User: The target is a very-short-patch-repair endonuclease from Bacteroidales.

Target sequence: MRNEDDKLMNRKDQKGNRKRLRRTATPSEKGLWKLLKELRPYGILFHRQHSIGKYIVDFYCPKIRLVIELDGQSHVGNEEYDIYREEYIKQVAGVRFLRYENKFVFEHPDCILADIKEIWNSCL

Starting minibinder: MSEGERVTREFDALARKANEREKMRLLEAFVEKMMAAAGPGYSEAEREALSVEFYLMGKRILRRIAAQ

In silico complex, binder last:
Amino acid sequence: MRNEDDKLMNRKDQKGNRKRLRRTATPSEKGLWKLLKELRPYGILFHRQHSIGKYIVDFYCPKIRLVIELDGQSHVGNEEYDIYREEYIKQVAGVRFLRYENKFVFEHPDCILADIKEIWNSCL
Amino acid sequence: MSEGERVTREFDALARKANEREKMRLLEAFVEKMMAAAGPGYSEAEREALSVEFYLMGKRILRRIAAQ
Repeated sequence: MRNEDDKLMNRKDQKGNRKRLRRTATPSEKGLWKLLKELRPYGILFHRQHSIGKYIVDFYCPKIRLVIELDGQSHVGNEEYDIYREEYIKQVAGVRFLRYENKFVFEHPDCILADIKEIWNSCL
Repeated sequence: MSEGERVTREFDALARKANEREKMRLLEAFVEKMMAAAGPGYSEAEREALSVEFYLMGKRILRRIAAQ
């Protein structure tokens, strides 16, 4: 019987968790990453699986303090935990959050780019 | 009052009482209703650009509500 979940919960720290979480990206994560890389020529650089405090976020752009996270289909019962985590990260690191369902990456990529550009323009 | 103004006021009122999941459903409906109010006569590319503009409008309203 594996105790990997217990070991993971007990060993969540910055670097260990980041390495473990970088293994295999989902199709939505790959799609979003490809989209975010299109912003590099404008000076907008994202890091994958970045640590903020004790949490790992999906994508982070330090220059505009923007976290982007992929959230599978919304799950009843997890919404309150997700709100708490997001508010904690915002408070600790002063970041802005964009959150998208996995399918949104494929259905509305231009909306994602538009959201990011609006935040970027607000920082200038 | 224009149809777009009525749709926007309705969205604002409903969003003020909504949780996060409901806000996303309301935003989707808002964009759909605004696209309907804009009417026909747009190319596919023009419809895509317009829908993004309405999406951003709805998102700004949601941020304004959250800041209160």

All structures and binding outcomes here are computed, not measured. What does R21N do in the first round?

Expert: Binder R21, on helix 2, forms a salt bridge with target E79. The edit ranks far worse, and the variant cannot be placed reliably. Asparagine probably lacks the reach and charge to pair with that acid.

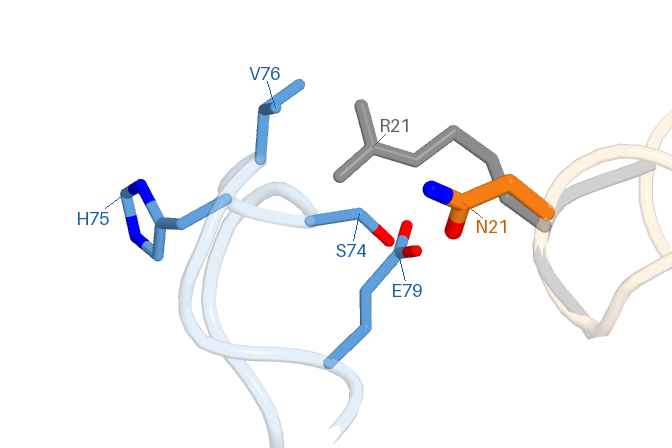
R21N overlaid on the earlier pose near target H75 and E79, with the old side chain gray, the new one orange and target residues blue. Each close-up shows one of several predicted models, with close polar atoms joined by dashes; some don't hold up in repeat predictions, and the text doesn't count them.

User: With the start still the reference, what about E20G/A29E?

Expert: Neither helix 2 residue has a steady target contact. The pair is computed to be highly unfavorable, with no dependable pose. Contacts do not explain this, though glycine may destabilize the helix.

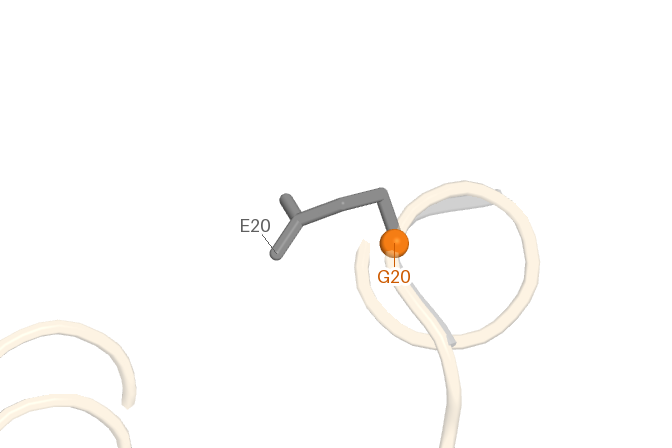
E20G overlaid on the earlier pose, with no target residue close enough to draw.

User: And K59H/R60I, on helix 3?

Expert: K59 forms a salt bridge with target D115, and R60 with target E118. The edits are predicted to weaken binding greatly, leaving the docking uncertain. Removing positive charges opposite this acidic helix is the likely cause.

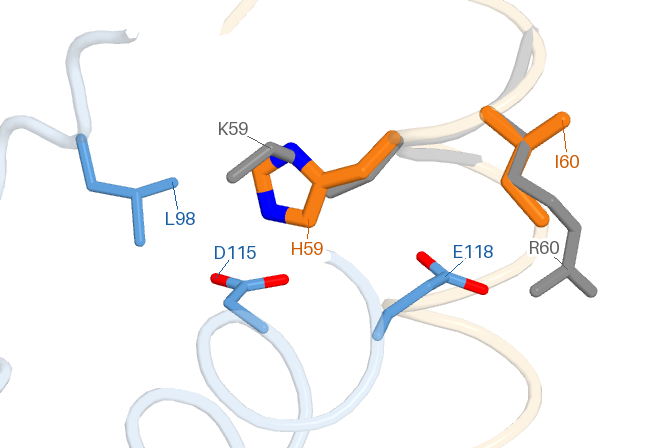
K59H/R60I overlaid on the earlier pose near target D115 and E118.

User: How does V52I/Y55H fare?

Expert: V52 rests against target D110, while Y55 lies against target F104, C111 and D115 and hydrogen bonds to D115. This variant ranks far worse and has no trustworthy pose. Histidine may cover too little surface, or isoleucine may crowd its site.

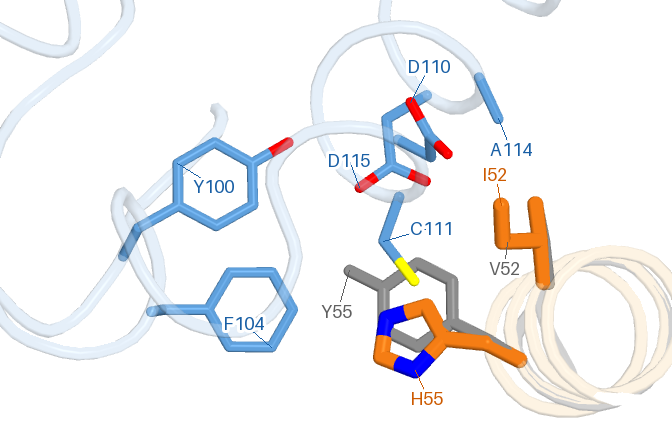
V52I/Y55H overlaid on the earlier pose near target F104, D110, C111 and D115.

User: What about V52L/K59N?

Expert: V52 touches target D110, and K59 pairs with target D115. The combination is computed to be strongly unfavorable, and its contacts are unresolved. The lost charge, the bulkier leucine or both could be responsible.

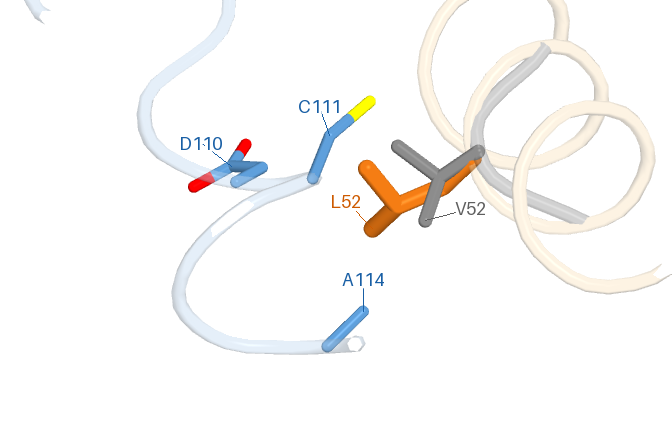
V52L overlaid on the earlier pose near target D110, C111 and A114.

User: What happens with A36E/E48R?

Expert: A36 has no steady partner, and E48 sits near the like charge of target D110. The pair ranks better and becomes the reference. R48 forms a salt bridge with D110, while E36 stays uninvolved. The pose shifts: binder R21 trades target E79 for D82 and nears target R99, while binder L56 and R60 lose target A114 and E118, respectively. Turning repulsion into attraction plausibly helps, although E48R is not tested alone.

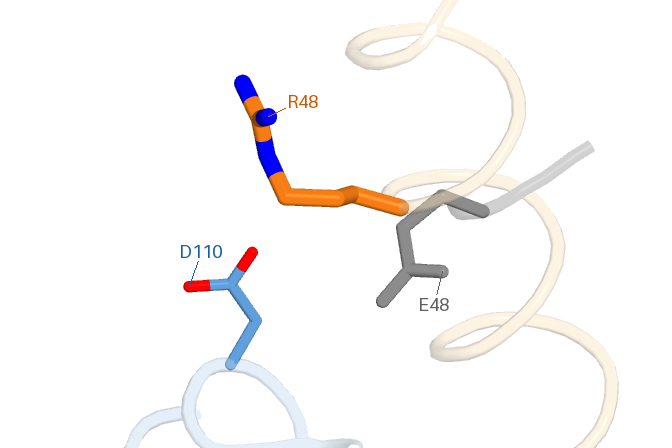
E48R beside target D110.

User: From that reference, what does R48E/K59F do?

Expert: R48 pairs with target D110, and K59 with target D115. Binding is predicted to weaken sharply, and no reliable pose emerges. Glutamate presumably restores the repulsion, and phenylalanine cannot replace a salt bridge.

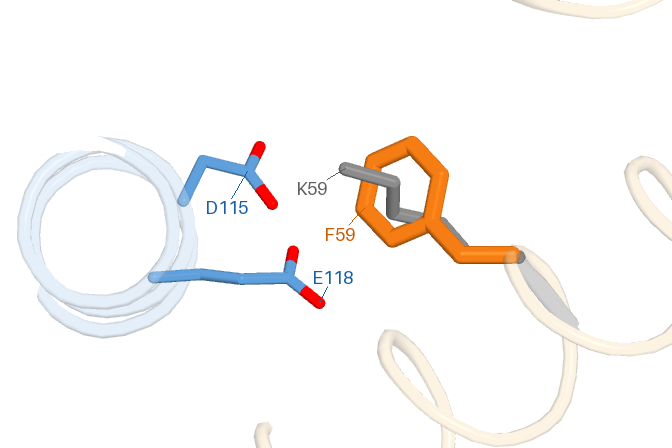
K59F overlaid on the earlier pose near target D115 and E118.

User: And V52D alone?

Expert: V52 now nestles against target D110 and C111. The edit ranks far worse, with the binder's placement uncertain. Aspartate likely puts a negative charge against D110, where a nonpolar group had fitted.

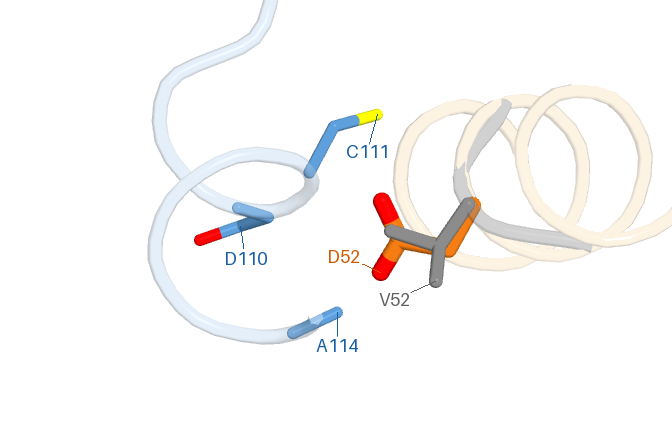
V52D overlaid on the earlier pose near target D110 and C111.

User: How does the round with V31N/Y55P go?

Expert: V31 leans on target H108, and Y55 retains its contacts with target F104, C111 and D115. The pair is computed to be very unfavorable and yields no credible pose. Proline removes the aromatic ring and may distort helix 3, while asparagine may suit H108 less than valine does.

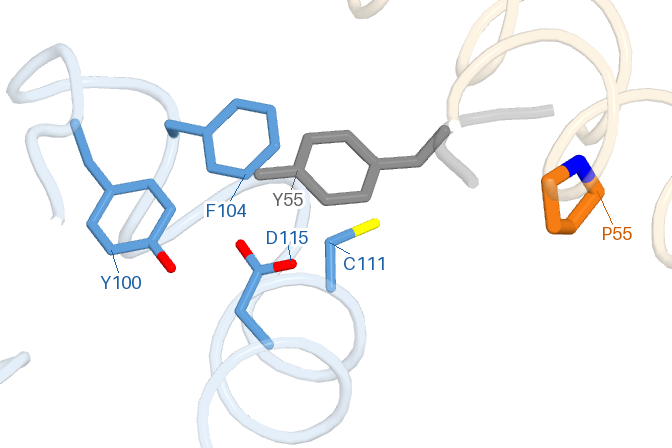
Y55P overlaid on the earlier pose near target F104, C111 and D115.

User: What about S51G/Y55F?

Expert: S51 grazes target H108 and C111, and Y55 hydrogen bonds to target D115 alongside its ring contacts. This variant ranks worse. F55 keeps the packing but loses the hydrogen bond. The binder shifts, so that R21 leaves target D82 while L56 and R60 regain target A114 and E118. The missing tyrosine hydroxyl may matter, as may glycine's flexibility.

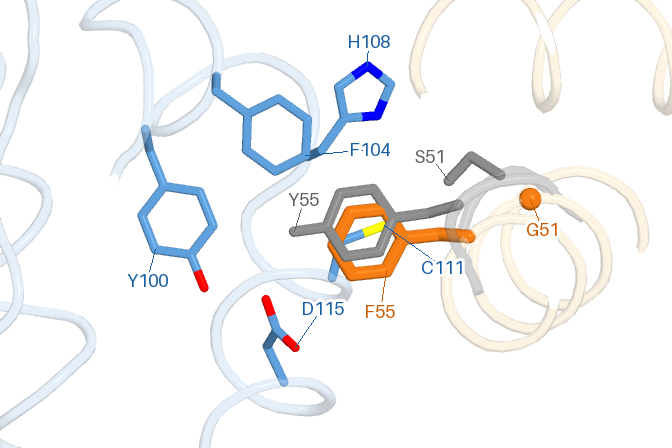
S51G/Y55F near target F104, H108, C111 and D115.

User: And R25K/E32P, on helix 2?

Expert: R25 forms a salt bridge with target D71, and E32 lies near another acid, target E107. The pair is predicted to strengthen binding greatly and becomes the reference. K25 lies against target E101 and forms a salt bridge with it, while P32 brushes target H108. Binder M24 gains contact with target R99, and V52 loses target C111. Relief of repulsion or the new pairing may outweigh proline's usual cost in a helix, but their effects cannot be separated.

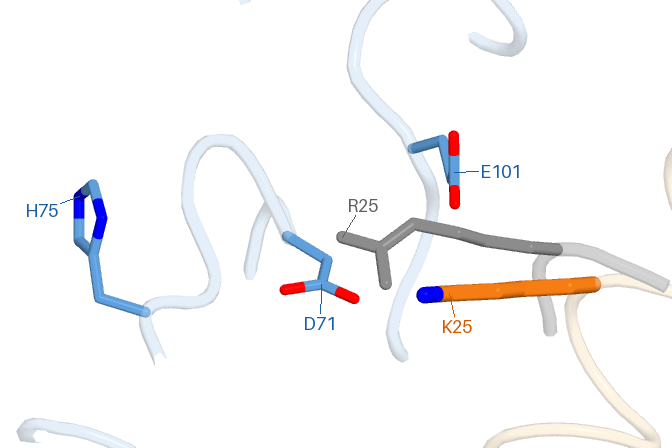
R25K near target D71, H75 and E101.

User: Building on that, what does K25D/V52Y do?

Expert: K25 pairs with target E101, and V52 sits against target D110. The result ranks far worse and cannot be docked with confidence. Aspartate probably repels E101, and tyrosine may be too large for position 52.

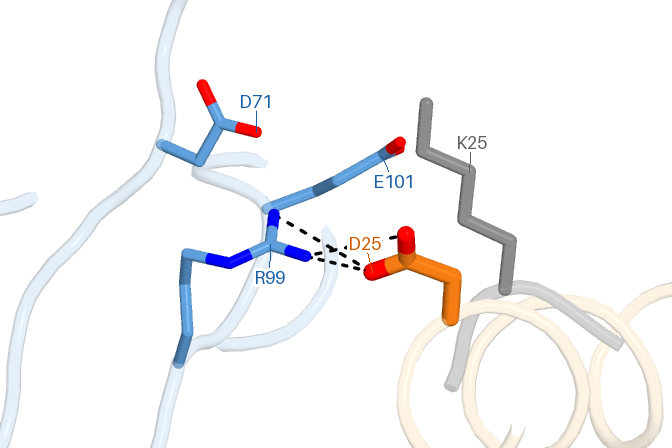
K25D near target D71, R99 and E101.

User: What about R21Q?

Expert: In this reference, R21 forms a salt bridge with target E86 and lies against target R99 despite their like charges. The edit is computed to be strongly unfavorable. Q21 finds no steady partner, binder M24 and K25 lose their packing, and binder E28 loses its hydrogen bond to the backbone of target E101. Arginine seems to hold this stretch of helix 2 in place.

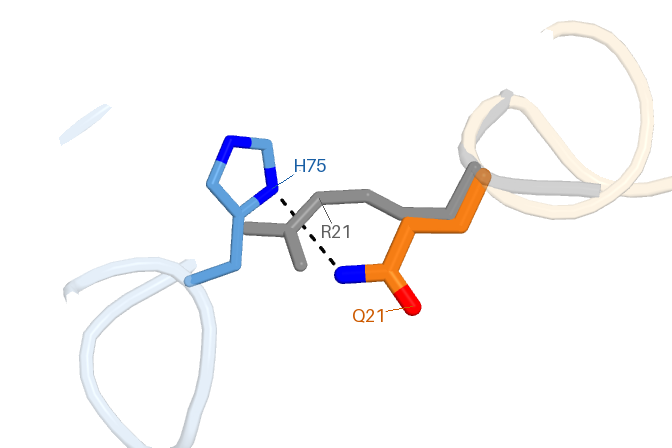
R21Q near target H75, with the old binder overlaid on the new pose.

User: And R21T?

Expert: The same arginine contacts, target E86 and R99, are at stake. Threonine is predicted to weaken binding greatly. It makes no lasting contact, and binder M24 and K25 again lose their packing. Together with asparagine and glutamine, this suggests that position 21 needs length and positive charge.

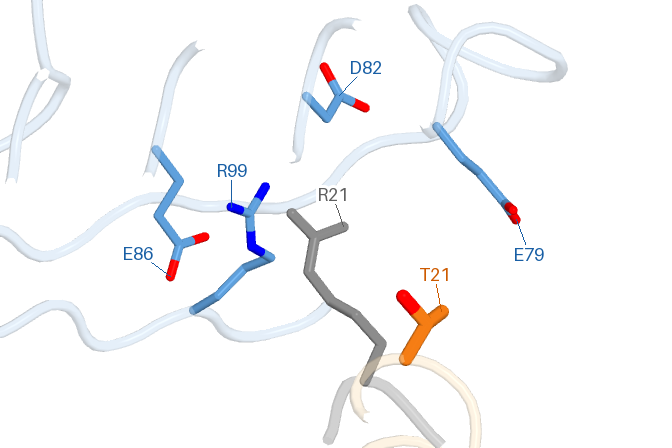
R21T near target E79, D82, E86 and R99.

User: How does V52A/Y55F compare with the reference?

Expert: V52 touches target D110, and Y55 meets target F104, C111 and D115, hydrogen bonding to the last. The pair ranks far worse. A52 only skims the target, and F55 packs without the hydrogen bond. Binder R48 and L56 gain packing, but R21 loses target E86 and R99, and M24 loses R99. Trimming helix 3 may tip helix 2 away from its partners.

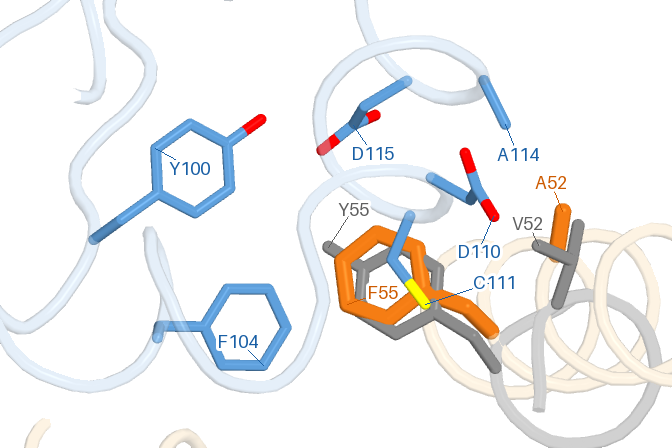
V52A/Y55F near target F104, D110, C111 and D115.

User: What does Y55T do alone?

Expert: Y55 spans target F104, C111 and D115. The edit is computed to be highly unfavorable, leaving no clear pose. Threonine has a hydroxyl but probably cannot reach D115 or fill the space left by the ring.

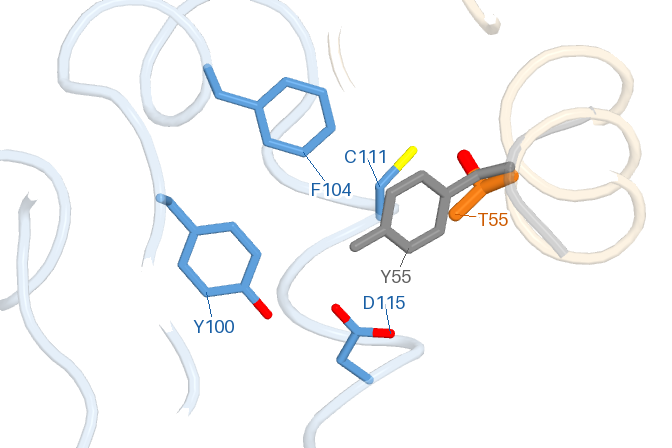
Y55T overlaid on the earlier pose near target F104, C111 and D115.

User: And the round with E28Q?

Expert: E28 touches target E101 and F104 and hydrogen bonds to the E101 backbone, close to that residue's negative charge. The edit ranks better and becomes the reference. Q28 hydrogen bonds to the backbone of target R99 and E101 and rests against target Y100 and F104. Binder S51 gains a hydrogen bond to target H108, though M24 and K25 lose packing. The amide likely helps by removing repulsion and by donating as well as accepting hydrogen bonds.

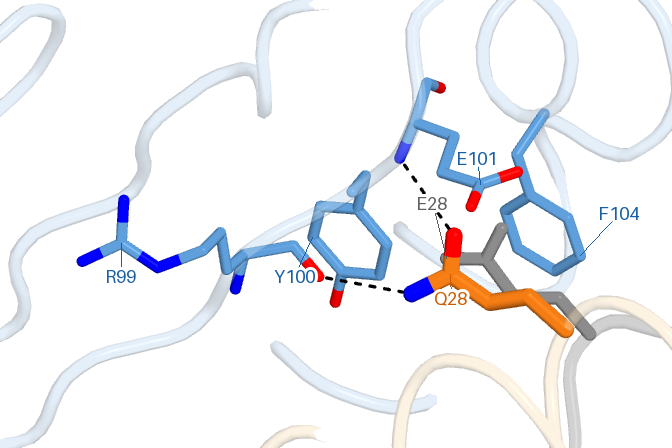
E28Q near target R99, Y100, E101 and F104.

User: What about M24Q?

Expert: M24 now has no steady target contact. The variant ranks about the same, so the reference stays. Q24 has no partner either, which suggests that this side chain contributes little here.

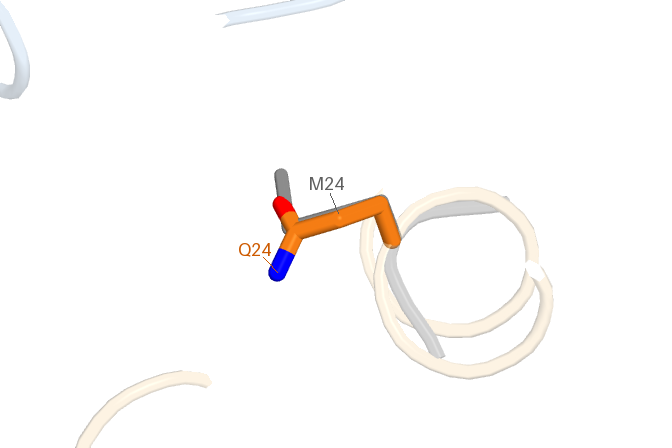
M24Q, with no target residue close enough to draw.

User: How does Q28H/V52S fare?

Expert: Q28 bonds to the backbone of target R99 and E101, and V52 contacts target D110. The edits are predicted to weaken binding markedly. H28 still lies against target Y100 and F104 but lacks the backbone bonds, and S52 only grazes target D110 and C111. Either loss could account for the drop.

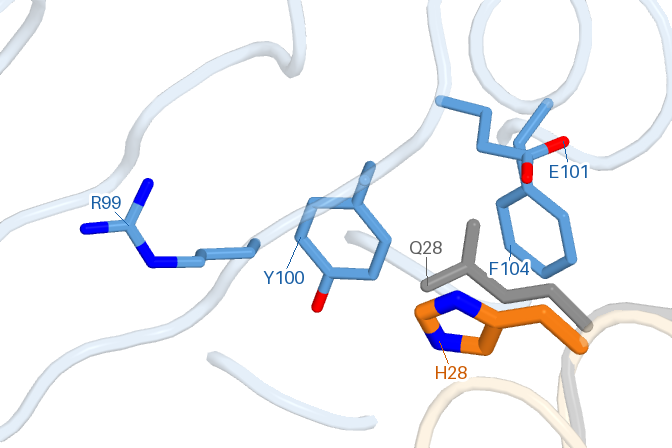
Q28H near target R99, Y100, E101 and F104.

User: Which design ranks best overall, and what does this target want?

Expert: The best carries R25K/E28Q/E32P/A36E/E48R and ranks far better than the start, with a confidently predicted interface.

Its sequence: MSEGERVTREFDALARKANEREKMKLLQAFVPKMMEAAGPGYSEAERRALSVEFYLMGKRILRRIAAQ

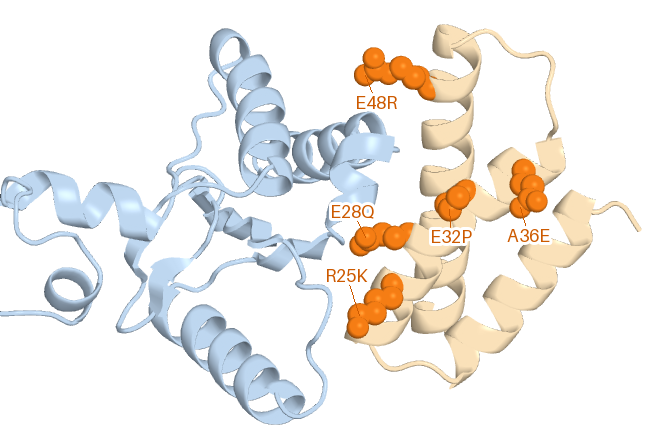
The final complex, with the target pale blue, the binder pale orange and side chains that differ from the start as orange spheres.

The predictions favor positive side chains facing this largely acidic surface. On binder helix 2, R21 pairs with target E86, and K25 now pairs with target D71. On helix 3, R48 meets target D110, K59 meets target D115 and E118, and R63 also meets E118. The evidence is clearest for arginine at position 21, where every single replacement ranks far worse.

Between these charges, the predictions favor a close fit: glutamine at binder position 28 to bond with the target backbone, valine at 52 against target D110, and tyrosine at 55 to cover target F104 and C111 while bonding to D115. Binder V31 and S51 also engage target H108, though neither is tested alone.

They disfavor acids at binder positions 25, 28, 48 and 52, loss of the charge at 59, resizing V52 and shrinking Y55, although several of these lessons rest on paired edits. Variants that add glycine to the helices also rank worse. Proline appears to depend on its site: it is tolerated at 32, but belongs to a far worse variant when it replaces Y55.